Q: What chemical problem does this site pose?

A: The target, a beta-ketoacyl synthase-like N-terminal domain-containing protein from Actinokineospora, presents greasy helices beside an exposed strand, with arginines nearby. A binder must cover hydrophobic surface while satisfying polar groups. Every structure here, and every gain, loss or tie, is computed rather than measured.

Q: The target sequence is MTTTTDTALSVVDLSTVDGLTVLAEARFPGTDPSRQPAPLPGFVSSSFAPLIAQAADDCLRQVHGEAPAPADRGDRTAVVVVSVRGDLGTATAVASAIEAGKRMPPILFFQSVANSAAGRVAVTWGLRGPVVCTSPVGDPLADALAVADLLVVDEAADEVLVVLVEQGAEQATALLLGHRVPTTE

The 66-residue minibinder, the initial parent, is MDELRDQMKIFKESQKQNKGNYISKPEFNKNKKKFKAILSSYDDEDDEEYIALKELYELFNNFKVR

Predicted starting complex, target first:
Amino acid sequence: MTTTTDTALSVVDLSTVDGLTVLAEARFPGTDPSRQPAPLPGFVSSSFAPLIAQAADDCLRQVHGEAPAPADRGDRTAVVVVSVRGDLGTATAVASAIEAGKRMPPILFFQSVANSAAGRVAVTWGLRGPVVCTSPVGDPLADALAVADLLVVDEAADEVLVVLVEQGAEQATALLLGHRVPTTE
Amino acid sequence: MDELRDQMKIFKESQKQNKGNYISKPEFNKNKKKFKAILSSYDDEDDEEYIALKELYELFNNFKVR
């Protein structure tokens, strides 16, 4: 079904995303395929972290306005970043430096740590829950939702910011997920 | 250097403020090998880059491994 309420259909049904409420969704680049993510200070040579940060900002701005989130929500918000291929740009830059006979630049090494971009988002927005980064072999959305559900069930977080990022496609999607919807039965 | 210092500051802040930073065991082991290799490429312990990487390695060991 692809008619009339495009926004409602492009956002997973609020009551049926593995029982978690979808509080907000942002897709980068969205409707403008020429849109570029804003540069991210401290991150170089790769659009991976800029993509994550832009999608996260677009999503969280809908709910919280300007950073940081209110403490009562941010203190209980986790960050989950999922990418199948990871930071290809940093890997390419590392390979180029090695081919040129150079020592690996420390900044590129630091960027290769999986949590760098996720940590940046957490600090910017005051999100104090767990930070998790994964590279699934299967469906990245299914993996992200399973991690988010575990964090909520374990009471490690009340809300989860999920970012699905694939630098090869220059795309990122952020979802802010809330509490489970109780079964009325 | 300025970008490295900026990223290090953010990483330290996340390590302090977040309830945990999680990494898989294969990724932890892979990154540990990378740390050993890059640190061994320095021959001057007063090098600012070496000092920063050594500190990052200590913080890296605080990751929760799954």

What happens when the binder's Gln17 goes to Leu and Leu56 to Tyr?

A: The pair is predicted to be tolerated, and the parent stays. In helix 1, Leu17 forfeits hydrogen bonds to the backbone of target Ala122 and Leu127. In helix 3, Tyr56 trades packing on target Phe109 for a hydrogen bond to target Ser116. Losses and gains may cancel.

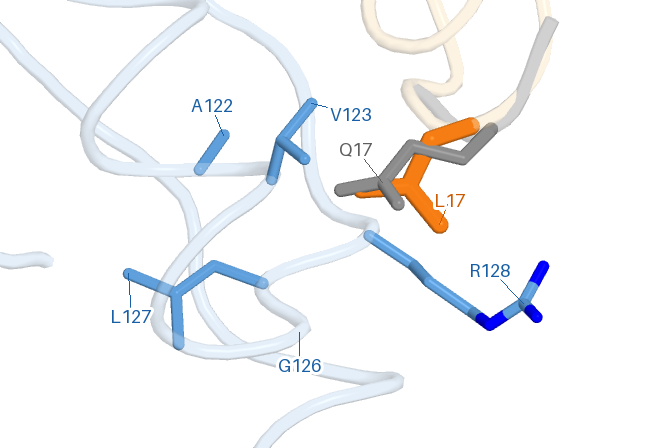
Gln17 to Leu near target Ala122, Val123 and Leu127, with the old side chain gray, the new orange and the target blue. The close-ups each come from a single predicted structure, whose polar contacts are dashed; the text follows the consensus of the predictions, so the two can differ.

Q: What about Glu3 to Gln with Lys30 to Arg?

A: Predicted affinity increases, making this the parent. The contacts hardly explain it: Gln3 only grazes target Gly42, Val44 and Ile107, against which Glu3 packs, and neither residue at 30, in helix 2, holds a lasting contact. Removing charge beside hydrophobic surface might help.

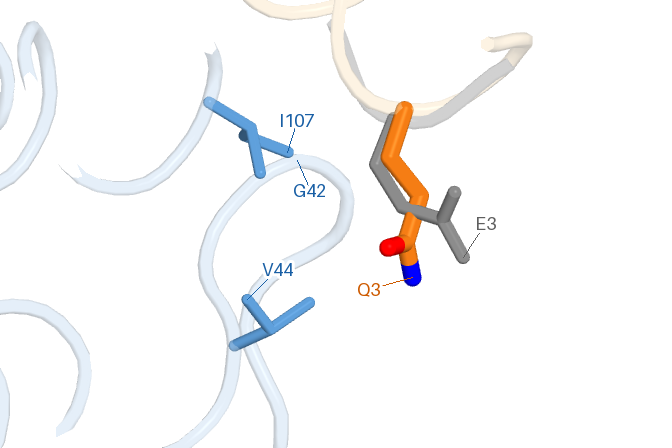
Glu3 to Gln near target Gly42, Val44 and Ile107.

Q: And Gly20 to Thr with Leu59 to Phe?

A: Predicted affinity decreases sharply. Thr20 keeps the loop's backbone bond to target Val131 and adds packing on target Pro130, but neighboring Lys19 loses its backbone bond to target Arg128. Position 59 stays off the interface. The loop may need glycine's flexibility.

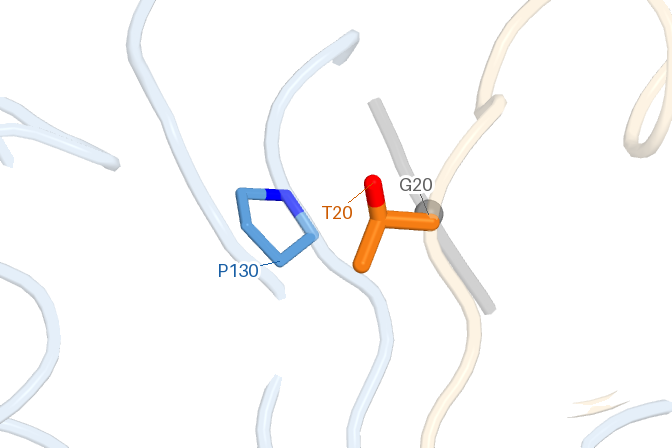
Gly20 to Thr beside target Pro130.

Q: How do Phe11 to Lys and Leu53 to Thr fare?

A: They are predicted to be severely damaging, leaving no reliable binding arrangement. In the parent, Phe11 rests on target Phe110 and Ser116, and Leu53 on target Pro106. Charged and smaller polar replacements probably suit this oily patch poorly.

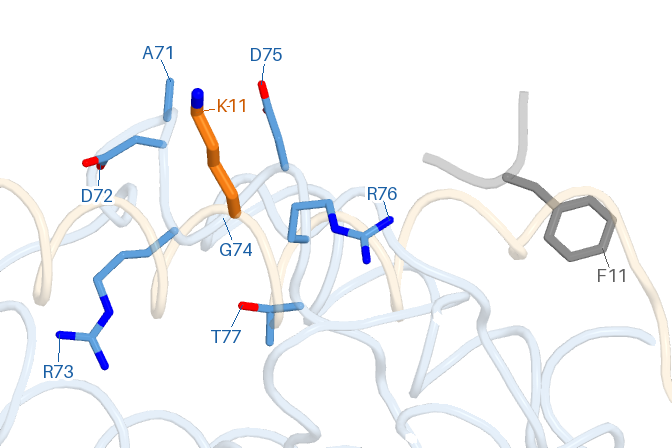
Phe11 to Lys, with the variant laid onto the parent's pose and target residues Ala71 through Thr77 drawn.

Q: What follows from Ile10 to Tyr and Glu27 to Leu?

A: Predicted affinity decreases. Tyr10 meets target Arg120 and Val123 just as isoleucine does. Leu27, in helix 2, turns glancing contacts into packing on target Cys133, Thr134 and Ser135, but the binder's Asn21 loses its hydrogen bond to target Asn115. Extra packing may not repay such disturbances.

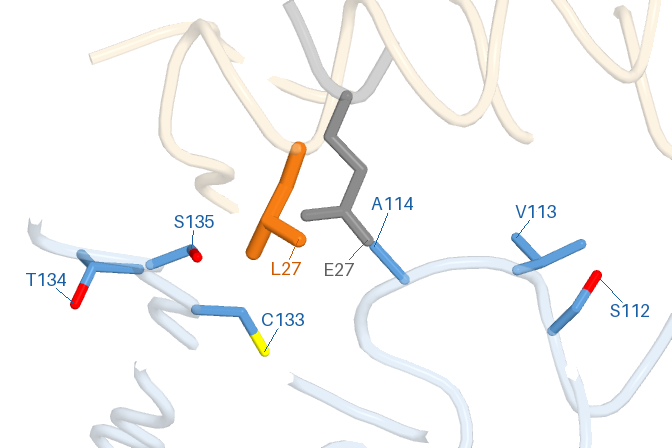
Glu27 to Leu near target Cys133, Thr134 and Ser135.

Q: What of Lys19 to Gln with Phe60 to Ile?

A: This trial is predicted to be damaging. Gln19 adds a backbone bond to target Gly129, and Ile60, in helix 3, reaches target Val113 where phenylalanine has no steady partner. These gains leave the decline unexplained.

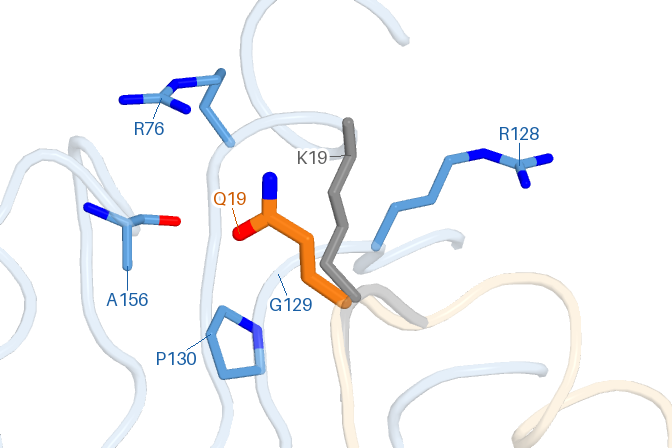
Lys19 to Gln near target Arg128, Gly129 and Pro130.

Q: And Ile23 to Val with Tyr42 to Lys?

A: Predicted affinity decreases greatly. Either residue at 23, on the binder's first strand, merely brushes the target. The loop's Tyr42 packs against target Arg103, whereas Lys42 sets a positive charge beside it, so repulsion is a plausible cause.

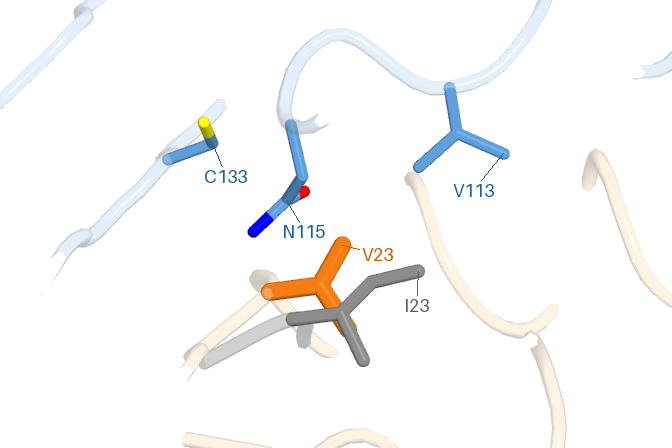
Ile23 to Val near target Val113, Asn115 and Cys133.

Q: How about Gln3 to Phe and Tyr22 to Val?

A: Heavy damage is predicted. Phe3 gains packing on target Gly42 and Val44, while Val22 preserves the strand's backbone bonds to target Val131 and Cys133. The binder's Phe11 and Asn21 lose contacts, but the size of the drop is hard to explain.

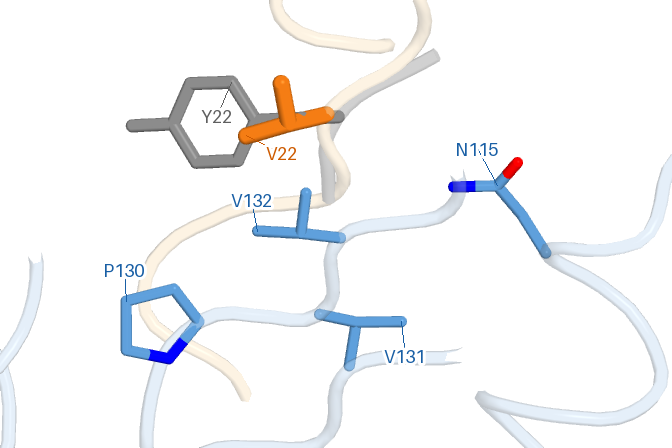
Tyr22 to Val near target Asn115, Val131 and Val132.

Q: What do Tyr22 to Asp and Glu27 to Lys do?

A: Predicted affinity decreases steeply. Lys27 packs on target Val113, but Asp22 loses the backbone pairing with target Val131 and Cys133 and the packing on target Val132. Aspartate favors strands poorly; taken with the valine trial, this suggests the aromatic ring matters too.

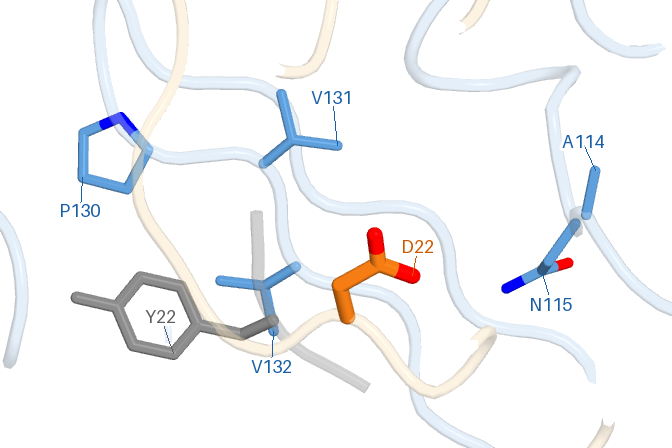
Tyr22 to Asp near target Ala114, Val131 and Val132.

Q: And Glu27 to Asp with Arg66 to Ile?

A: The pair is predicted to be advantageous and becomes the parent. Asp27 hydrogen-bonds to target Ser135, which glutamate only skims, and the binder's Ser24 gains a backbone bond to target Cys133. Terminal Ile66 lightly touches target Val132 and Thr134, which Arg66 does not steadily contact. The shorter acid may fit better, though either mutation could contribute.

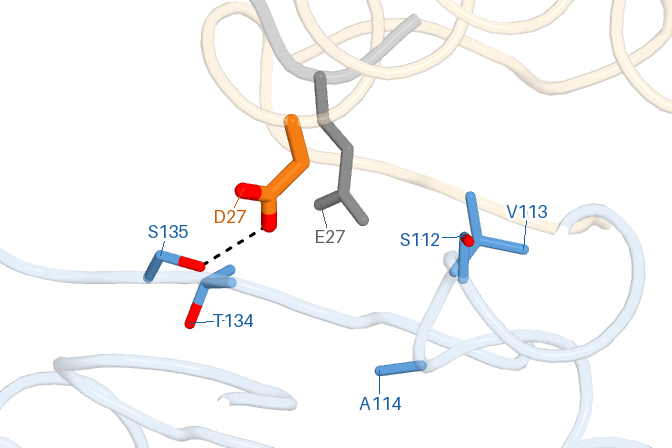
Glu27 to Asp near target Thr134 and Ser135.

Q: What about Ile23 to Glu and Asn31 to Asp?

A: A large decrease in affinity is predicted. Both positions lose their packing on target Val113, and the binder's Asp27 loses its bond to target Ser135. Two new negative charges are probably unwelcome beside a valine.

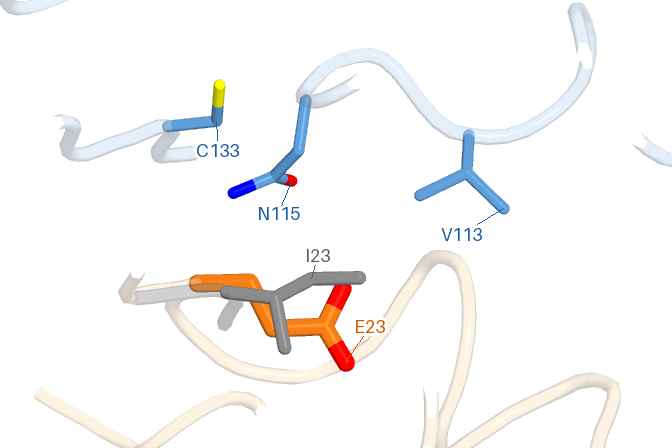
Ile23 to Glu near target Val113, Asn115 and Cys133.

Q: What does Lys34 to Ile do?

A: Predicted affinity increases greatly, giving a new parent, and this lone mutation earns the credit. Position 34, in helix 2, shifts its packing from target Phe109 to Ser112, while the binder's Ser24 and Asp27 gain hydrogen bonds to the backbone of target Ser135 and Thr134. A compact, uncharged side chain may let the helix settle closer.

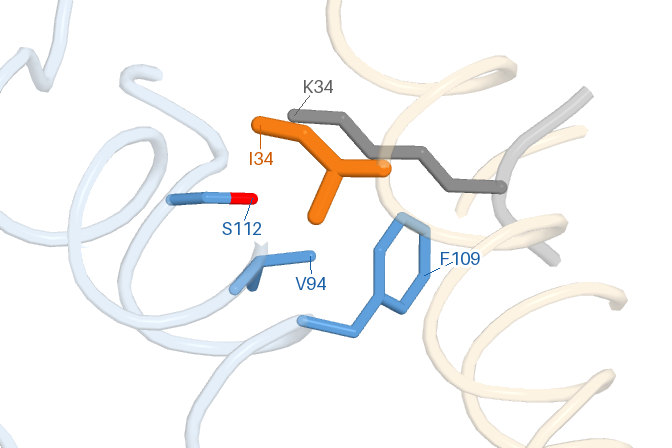
Lys34 to Ile near target Val94, Phe109 and Ser112.

Q: And Lys19 to Tyr with Ile38 to Leu?

A: They are predicted to be damaging, although Tyr19 removes a positive charge near target Arg76 and packs on target Gly129 and Pro130. Leu38 keeps isoleucine's partners, target Val94, Met104, Leu108 and Phe109. The binder's Ile34 and Ser41 lose contacts, hinting that helix 2 shifts.

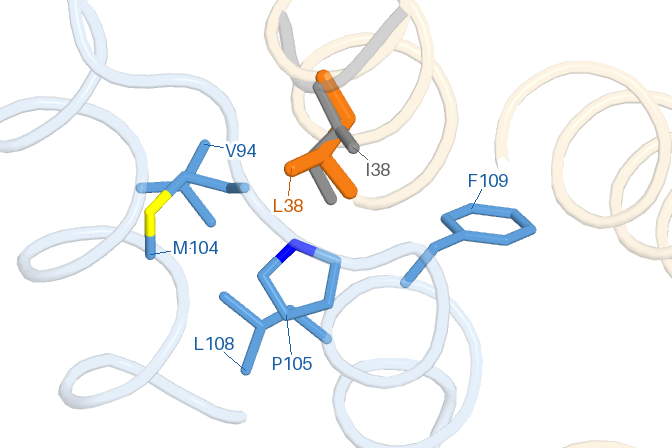
Ile38 to Leu among target Val94, Met104, Leu108 and Phe109.

Q: How do Asn18 to Met and Asn21 to Leu fare?

A: Predicted affinity decreases. Both replacements still pack on target Val131, but neither side chain can supply the asparagines' hydrogen bonds, from 18 to the backbone of target Leu127 and Gly129, and from 21 to target Asn115. Those polar partners probably go unsatisfied.

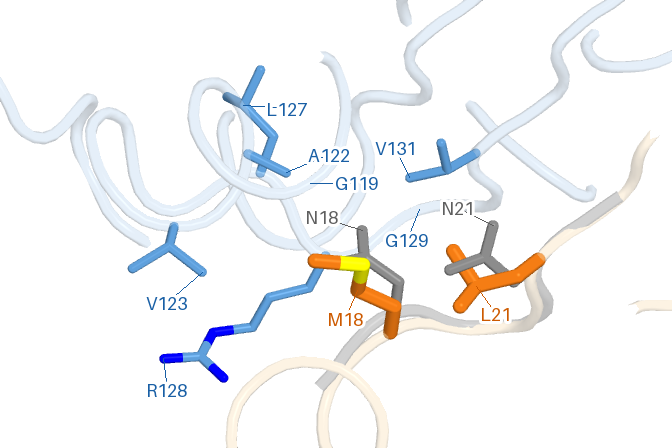
Asn18 to Met and Asn21 to Leu near target Leu127, Gly129 and Val131.

Q: What of Gln3 to Ile with Phe60 to Leu?

A: Predicted affinity holds about level, so the parent stays. Ile3 loosens the contact with target Gly42. Phe60 by now packs on target Phe109 and Val113; Leu60 keeps both and adds target Phe110, apparently an adequate substitute here.

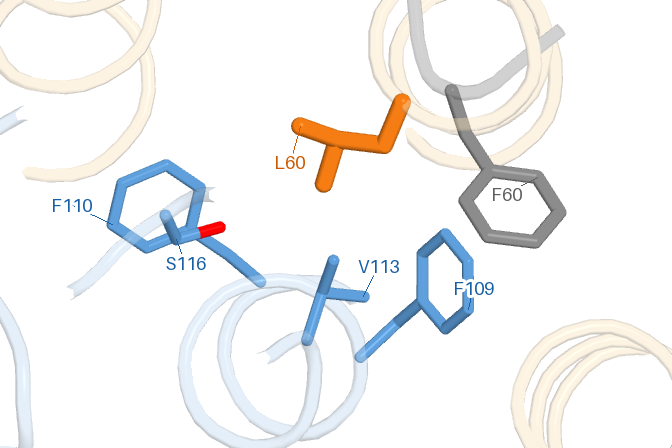
Phe60 to Leu near target Phe109, Phe110 and Val113.

Q: And Gln7 to Asn with Arg30 to Gln?

A: Both together are predicted to be tolerated, without displacing the parent. Asn7 moves a hydrogen bond from the backbone of target Pro41 to Gly42 and drops one to target Arg120. Gln30 gives up the bonds Arg30 now makes to target Val84 and Ser135. These links seem dispensable.

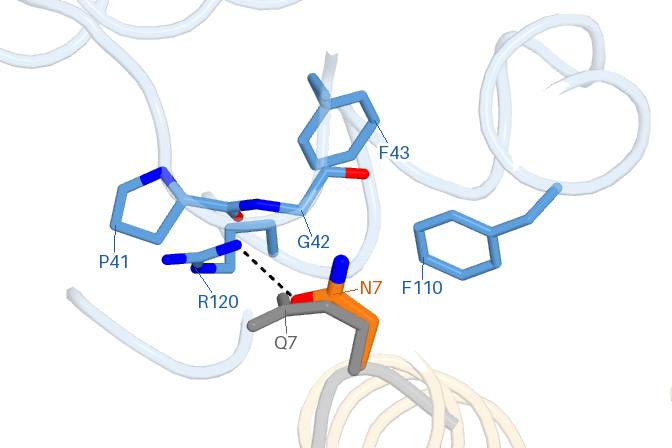
Gln7 to Asn near target Pro41, Gly42 and Arg120.

Q: Which design is best overall?

A: The one combining Glu3 to Gln, Lys30 to Arg, Glu27 to Asp, Arg66 to Ile and Lys34 to Ile, with a confidently modelled interface and far higher predicted affinity than the start: MDQLRDQMKIFKESQKQNKGNYISKPDFNRNKKIFKAILSSYDDEDDEEYIALKELYELFNNFKVI

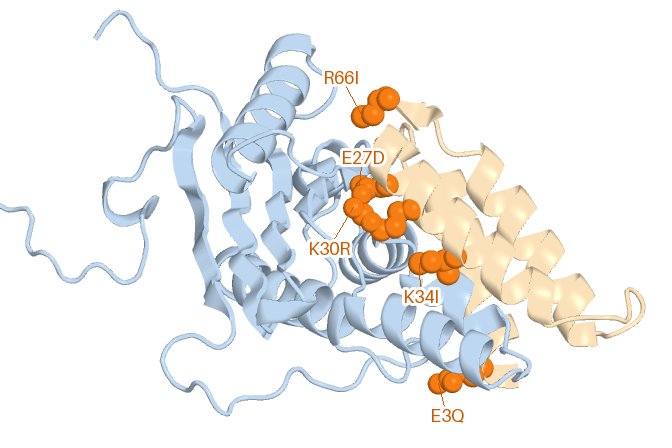
The final complex, with the target pale blue, the binder pale orange and changed side chains as orange spheres.

Q: What does this target want from a binder?

A: The predictions favor hydrophobic cover for target Pro106, Phe109 and Phe110, supplied by the binder's Phe11, Ile38, Leu53 and their neighbors, with compact Ile34 against target Ser112 as the best-supported single choice. They also favor backbone pairing with target Val131 and Cys133 through the binder's Gly20, Tyr22 and Ser24, flanked by short hydrogen-bonding side chains: Asn18, Asn21 and Asp27.

Though mostly drawn from paired mutations, the predictions argue against charge at binder positions 11, 23 and 31, a positive residue at 42 facing target Arg103, replacing Gly20 or Tyr22, and trading the asparagines' hydrogen bonds for hydrophobic packing.